# Binding the HPr family phosphocarrier protein of Ruminococcus sp.

Target, an HPr family phosphocarrier protein: MVSKKVTLVNAQGFHMRPADDFVNAVKKFPCKVTMMHNGKSVNLMNKMFIIASAIKCGQEVEIICDGPEEEAALAELTGMIENGFGE

Starting binder: SINFEKASDQEIKDAIDNAMALARLFKKHGGSFKGFDFTSENKRKVAAMLKALHKYLKKHGLSDDNYLGFSKKEIKQLLKDIKKIIKVLEQ

This is the structural model for those sequences.
Amino acid sequence: MVSKKVTLVNAQGFHMRPADDFVNAVKKFPCKVTMMHNGKSVNLMNKMFIIASAIKCGQEVEIICDGPEEEAALAELTGMIENGFGE
Amino acid sequence: SINFEKASDQEIKDAIDNAMALARLFKKHGGSFKGFDFTSENKRKVAAMLKALHKYLKKHGLSDDNYLGFSKKEIKQLLKDIKKIIKVLEQ
């Protein structure tokens, strides 16, 4: 199990396109992926829950990856957030 | 989909938290998801999960004044909100 705390840097935060990109990236990995925000687990099965969590620019999340390819998953998923989803 | 009868307490808490977050988004936007680009697939999967959670909480979530850290009042309100959300998702 590996984890990293990261801060959103893109101005609109976890809006529709970042939420889509993130869910699609999670689906590529065989490990369990958990995202924590304000002490609560955000459901990553469907972007509707990511949008509902209302995570803004400057807010922190923790990405937790547990299982096969956990280090590659953590690196890609946190990299997406740190790069501001290319925005 | 998750079977809430076999879910852990933490899995049920997480489902309630996520449903409450969705209910807040729904209310903020006037009882609608208009203006969001949610696909029919997104909506169908969420509606199925919310139906399962509604059934579970109606059966188990109202017997005590506190259920998994949520008040009876909060669970009753969530059940009302879930029904409205499902109706909108299935239009």

All structures and binding changes here are computed predictions, not experimental observations.

## The first helix and its surroundings

The model places L22Y far below the incumbent, initially the starting design. Binder Leu22 rests against target Met48 and Ala52, and with tyrosine no reliable complex emerges. The larger, polar-tipped ring probably does not fit there.

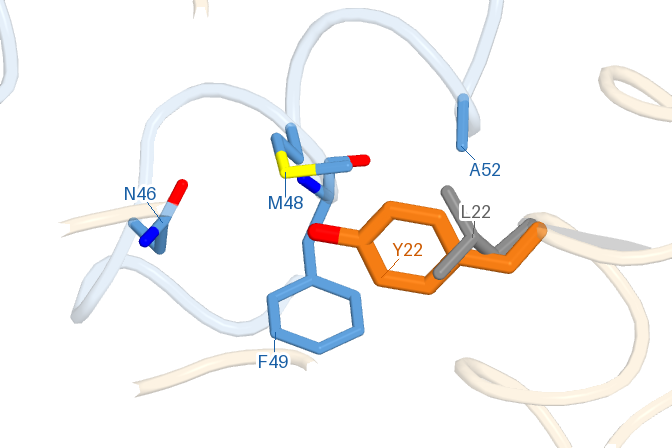
L22Y overlaid on the earlier pose near target Met48, Phe49 and Ala52, with the old side chain gray, the new orange and target residues blue. The close-ups each come from a single predicted structure, whose polar contacts are dashed; the description keeps to bonds found in a majority of the models.

Our model suggests that D14N, N18L and K45H together severely hinder recognition, leaving no credible pose. Binder Asp14 and Lys45 only graze the target, whereas Asn18 hydrogen-bonds to the backbone of target Ser41 and Asn43. Leucine cannot do that, making it the likeliest culprit.

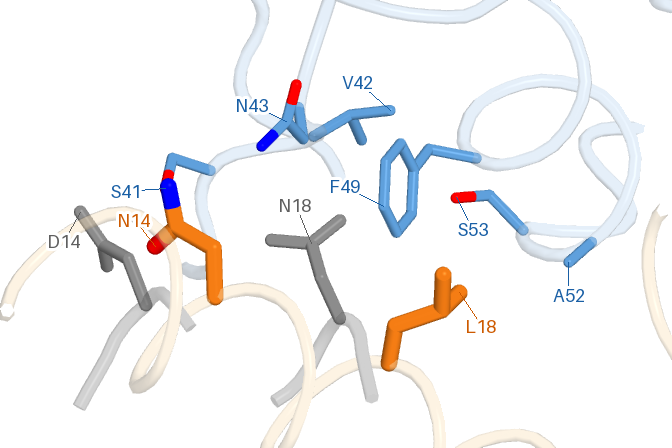
N18L and D14N near target Ser41, Val42, Asn43 and Phe49.

For F33Y, D37E and V46F, the predicted effect is strongly unfavorable, and the docking becomes uncertain. Binder Phe33 normally touches target Met48, Asp37 makes a backbone hydrogen bond with target Lys47, and Val46 nestles against target Asn46, Met48 and Phe49. A ring at 46 may crowd that site, though the replacements cannot be separated.

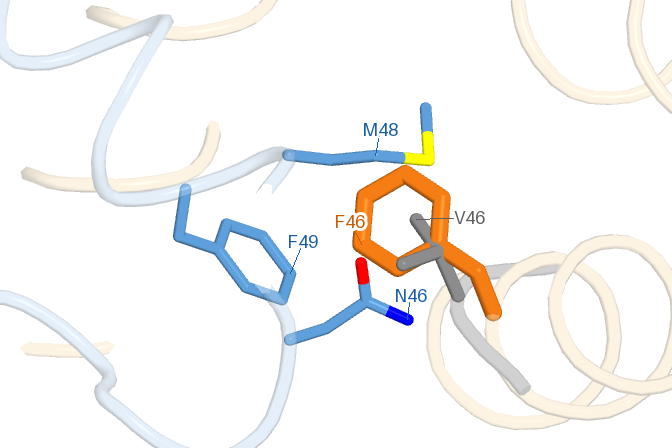
V46F overlaid on the earlier pose beside target Asn46, Met48 and Phe49.

With D17N, binding is expected to fall sharply. Binder residue 17 still lies against target Lys40, while binder Phe38 loses target Met16 and binder Asn42 loses target Met48. Removing a negative charge beside a lysine plausibly costs attraction, but the local contacts hardly explain so large a drop.

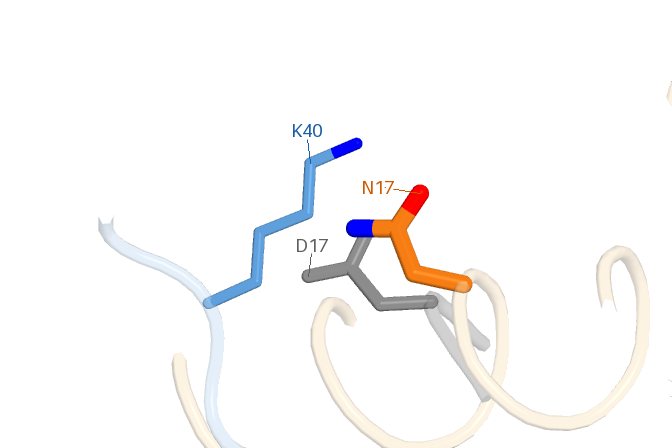
D17N beside target Lys40.

## The second helix and the loop before it

The prediction puts K45R, M49F and L89A far below the incumbent, without a dependable pose. Binder Met49 packs against target Phe49, while Lys45 and Leu89 only brush the target. Losing methionine's flexibility might matter, but the cause is unresolved.

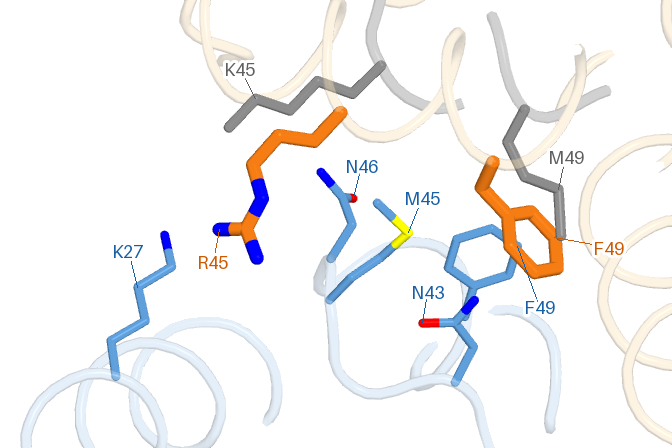
M49F and K45R near target Met45, Asn46 and Phe49.

The model suggests that V46T enhances recognition, and this variant becomes the incumbent. Threonine keeps valine's branched shape and its packing on target Met48 and Phe49, while its hydroxyl allows a hydrogen bond to target Asn46. It appears well suited to a boundary between polar and nonpolar surface.

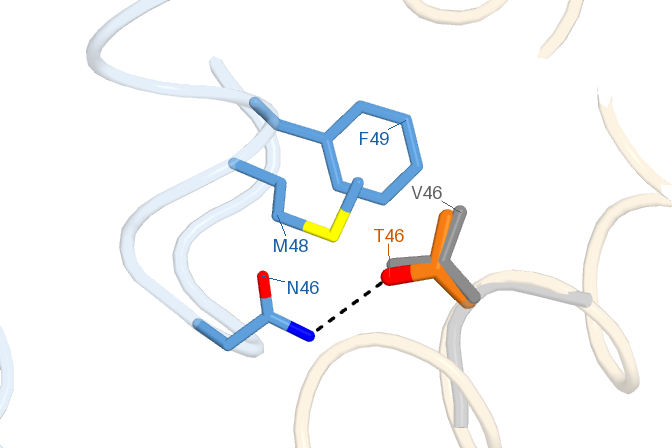
V46T against target Asn46, Met48 and Phe49.

The computed effect of F38Y is unfavorable. Tyrosine also hydrogen-bonds to target Asn46, but gives up phenylalanine's packing on target Lys47 and Ile51. Binder Phe36 gains contacts, yet Asn42 loses its backbone bond to target Asn46 and Leu22 leaves target Ala52. The new bond apparently fails to repay this rearrangement.

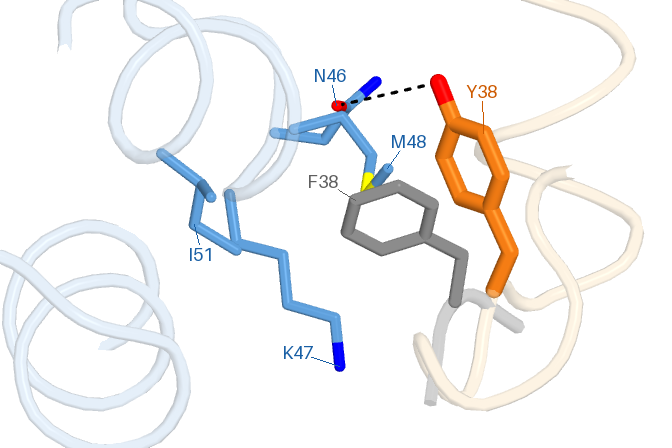
F38Y among target Asn46, Lys47, Met48 and Ile51.

## Both helices against the target's Phe49 and Ala52

Applying N18H, L25Y and T46Y is predicted to weaken binding greatly, and no convincing complex forms. Rings now replace binder Asn18 at the target backbone, Leu25 against target Ala52, and Thr46 beside target Asn46. Crowding or lost hydrogen bonds could each be responsible.

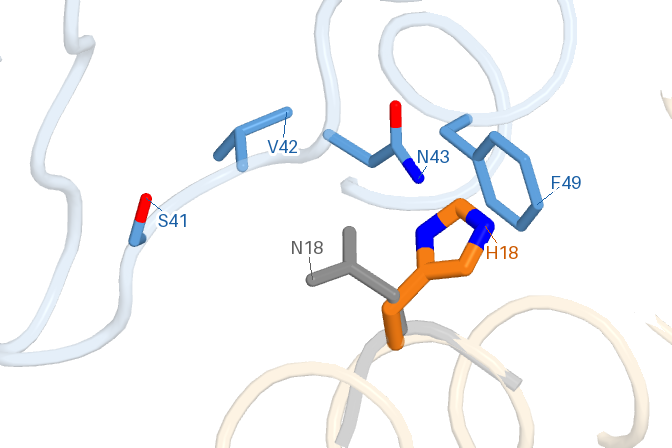
N18H overlaid on the earlier pose near target Ser41, Val42, Asn43 and Phe49.

The model ranks N42Q, K45E and T46I far below the incumbent. Binder Ile46 keeps the packing but cannot make threonine's hydrogen bond, and Gln42 retains the backbone bond to target Asn46 while losing Met48. Glu45 gains a hydrogen bond to target Asn46 and packs on Met45, which evidently does not compensate. Binder Leu22 again leaves target Ala52.

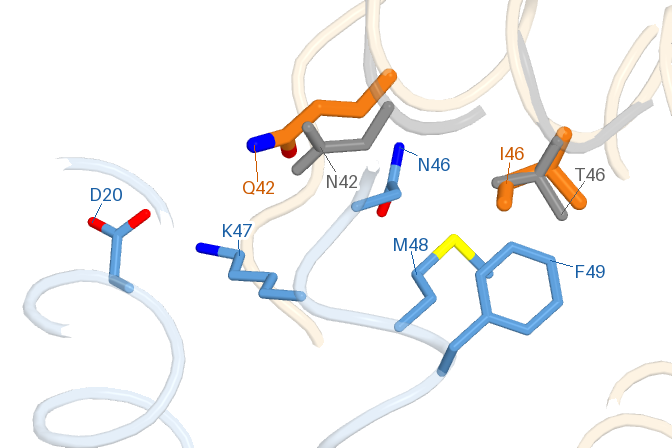
T46I and N42Q near target Asn46, Lys47, Met48 and Phe49.

Our model suggests that L22T, L25A and G35D badly impair recognition, with no trustworthy pose. In the incumbent, both leucines cover target Ala52 and Leu22 also reaches target Phe49, so shortening them probably strips away nonpolar contact. Aspartate at binder 35 also puts a charge near target Met16.

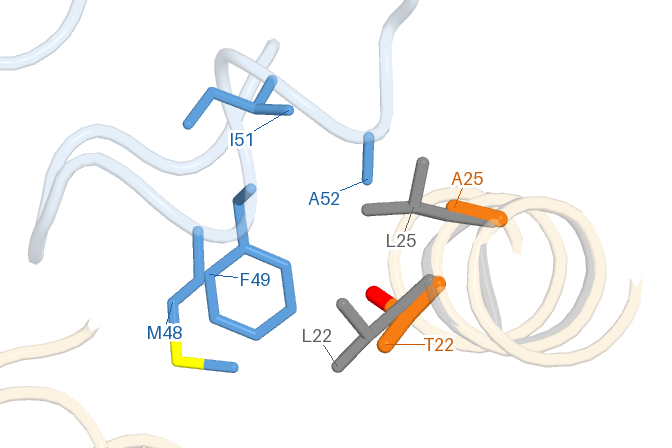
L22T and L25A overlaid on the earlier pose near target Met48, Phe49, Ile51 and Ala52.

## The loop and its flanking helices

For F36A, D37P and K43L, the predicted effect is very unfavorable. Binder Phe36 covers target Met16 and Ile51, whereas alanine holds no lasting contact. Pro37 touches target Lys47 but loses the backbone hydrogen bond, consistent with proline's lack of an amide hydrogen. Leu43 makes no stable contact, and binder Leu22, Phe38 and Asn42 all lose interactions.

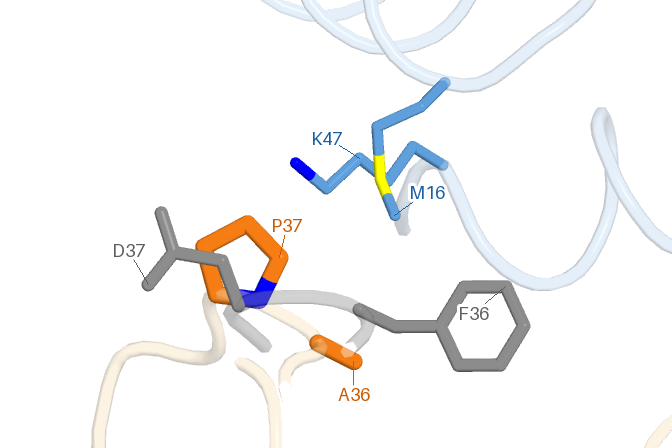
D37P and F36A near target Met16 and Lys47, with the old binder overlaid on the new pose.

If N18D, L22E and F33L are applied, predicted binding drops steeply and the pose becomes unreliable. Aspartate lacks the hydrogen-bond donor of binder Asn18, glutamate brings charge against target Phe49 and Ala52, and leucine removes the ring touching target Met48. Any of these could hurt.

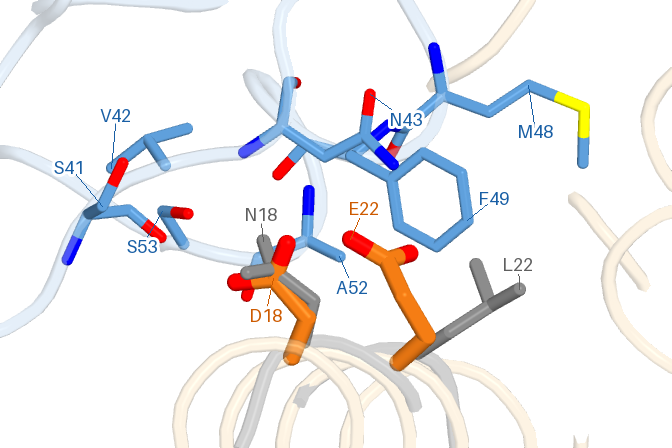
N18D and L22E overlaid on the earlier pose near target Ser41, Asn43, Phe49 and Ala52.

The calculation places D37Y far below the incumbent. Tyrosine merely skims target Lys47, and the backbone bond to that residue passes to binder Phe36. Binder Phe38 shifts from target Lys47 and Ile51 toward Asn46, and Leu22 loses target Ala52. Asp37 may therefore help set the loop's position.

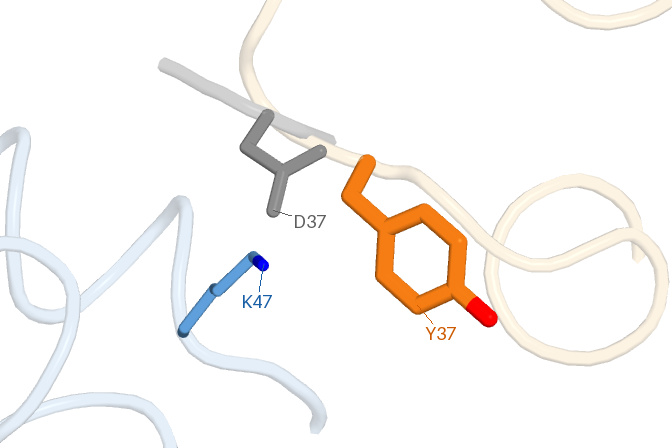
D37Y beside target Lys47.

The model suggests that D14E, F36M and K43W greatly hinder recognition. Binder Glu14 stays on target Ser41, Met36 keeps target Met16 but trades Ile51 for Met48, and Trp43 adds packing on target Asn46 and Met48. Binder Phe38 also loses target Ile51, among other losses, so the added bulk may displace better contacts.

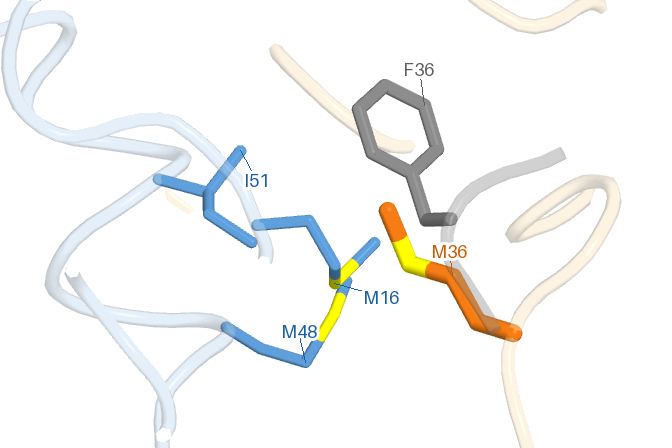
F36M near target Met16, Met48 and Ile51.

The computed effect of L25I, F36D and K45E is strongly unfavorable. Binder Ile25 reaches target Ile51 as well as Ala52, and Glu45 packs on target Met45. Asp36, however, abandons target Met16 and Ile51 and takes over Asp37's backbone bond to target Lys47, while binder Leu22 and Phe33 lose packing. Lost nonpolar cover plausibly outweighs the gains.

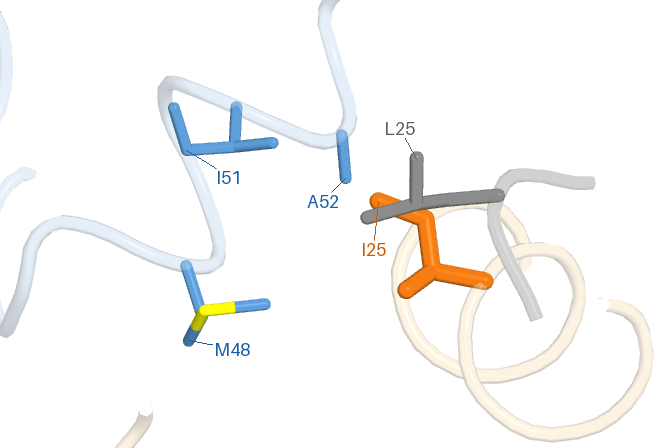
L25I near target Met48, Ile51 and Ala52.

## The helices around the target's Asn46

With A21L, K43V and T46Y, binding is expected to fall greatly, and no clear pose remains. Binder Lys43 is peripheral, but Ala21 sits directly against target Ala52 and Thr46 against target Asn46, Met48 and Phe49. Neither of those sites seems likely to accommodate much more bulk.

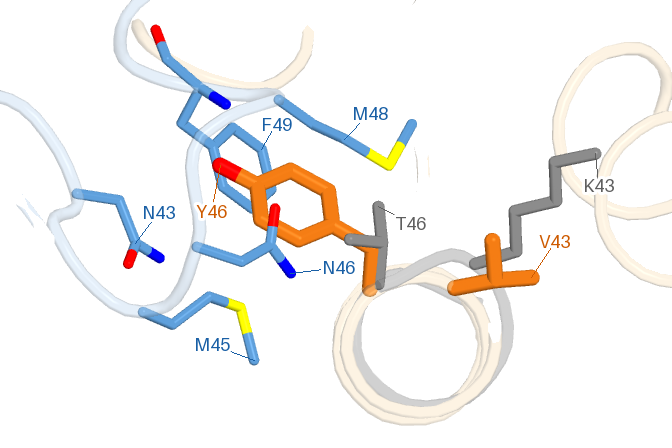
T46Y and K43V overlaid on the earlier pose near target Asn46, Met48 and Phe49.

The prediction places N42E, K45Q and M49Y above the incumbent, and they are carried forward. Binder Glu42 keeps the backbone bond to target Asn46 and, though it loses Met48, forms a salt bridge with target Lys47 despite the like-charged target Asp20 nearby. Gln45 hydrogen-bonds to target Asn46, and Tyr49 preserves methionine's packing on target Met45 and Phe49. The salt bridge is an appealing explanation, but no replacement is isolated.

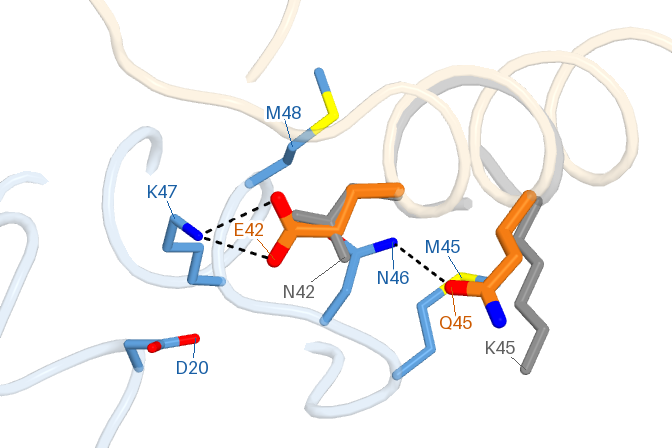
N42E and K45Q near target Asp20, Asn46 and Lys47.

## What the target wants

The best design combines V46T with N42E, K45Q and M49Y. It is predicted to bind far better than the start, with a confidently modelled interface.

Final binder: SINFEKASDQEIKDAIDNAMALARLFKKHGGSFKGFDFTSEEKRQTAAYLKALHKYLKKHGLSDDNYLGFSKKEIKQLLKDIKKIIKVLEQ

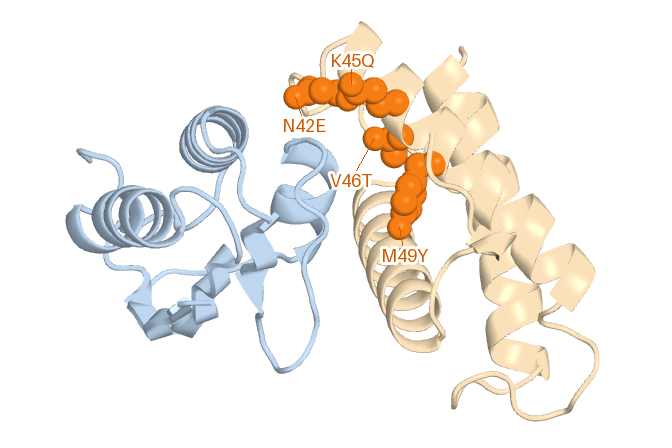
The final complex, with the target pale blue, the binder pale orange and side chains that differ from the start as orange spheres.

The predictions favor nonpolar cover over target Met16, Met48, Phe49, Ile51 and Ala52. The binder supplies it with a small Ala21, leucines at 22 and 25, phenylalanines at 33, 36 and 38, and Tyr49. Leu22 and Phe38 have the most direct support, since tyrosine alone at either position lowers predicted binding.

Around that patch, they favor well-placed polar groups on the binder: Asn18 for the target backbone at Ser41 and Asn43, Asp17 beside target Lys40, Asp37 in the loop, and a compact Thr46 bonding to target Asn46. Glu42 facing target Lys47 and Gln45 facing target Asn46 are supported only as a set with Tyr49.

They disfavor rings at binder 22 and 37 and, on evidence from combined replacements, bulk at 21 or 46 and charge on the nonpolar patch. Above all, they argue against buying a new contact at the cost of established packing, such as binder Leu22 on target Ala52 or binder Phe38 on target Ile51.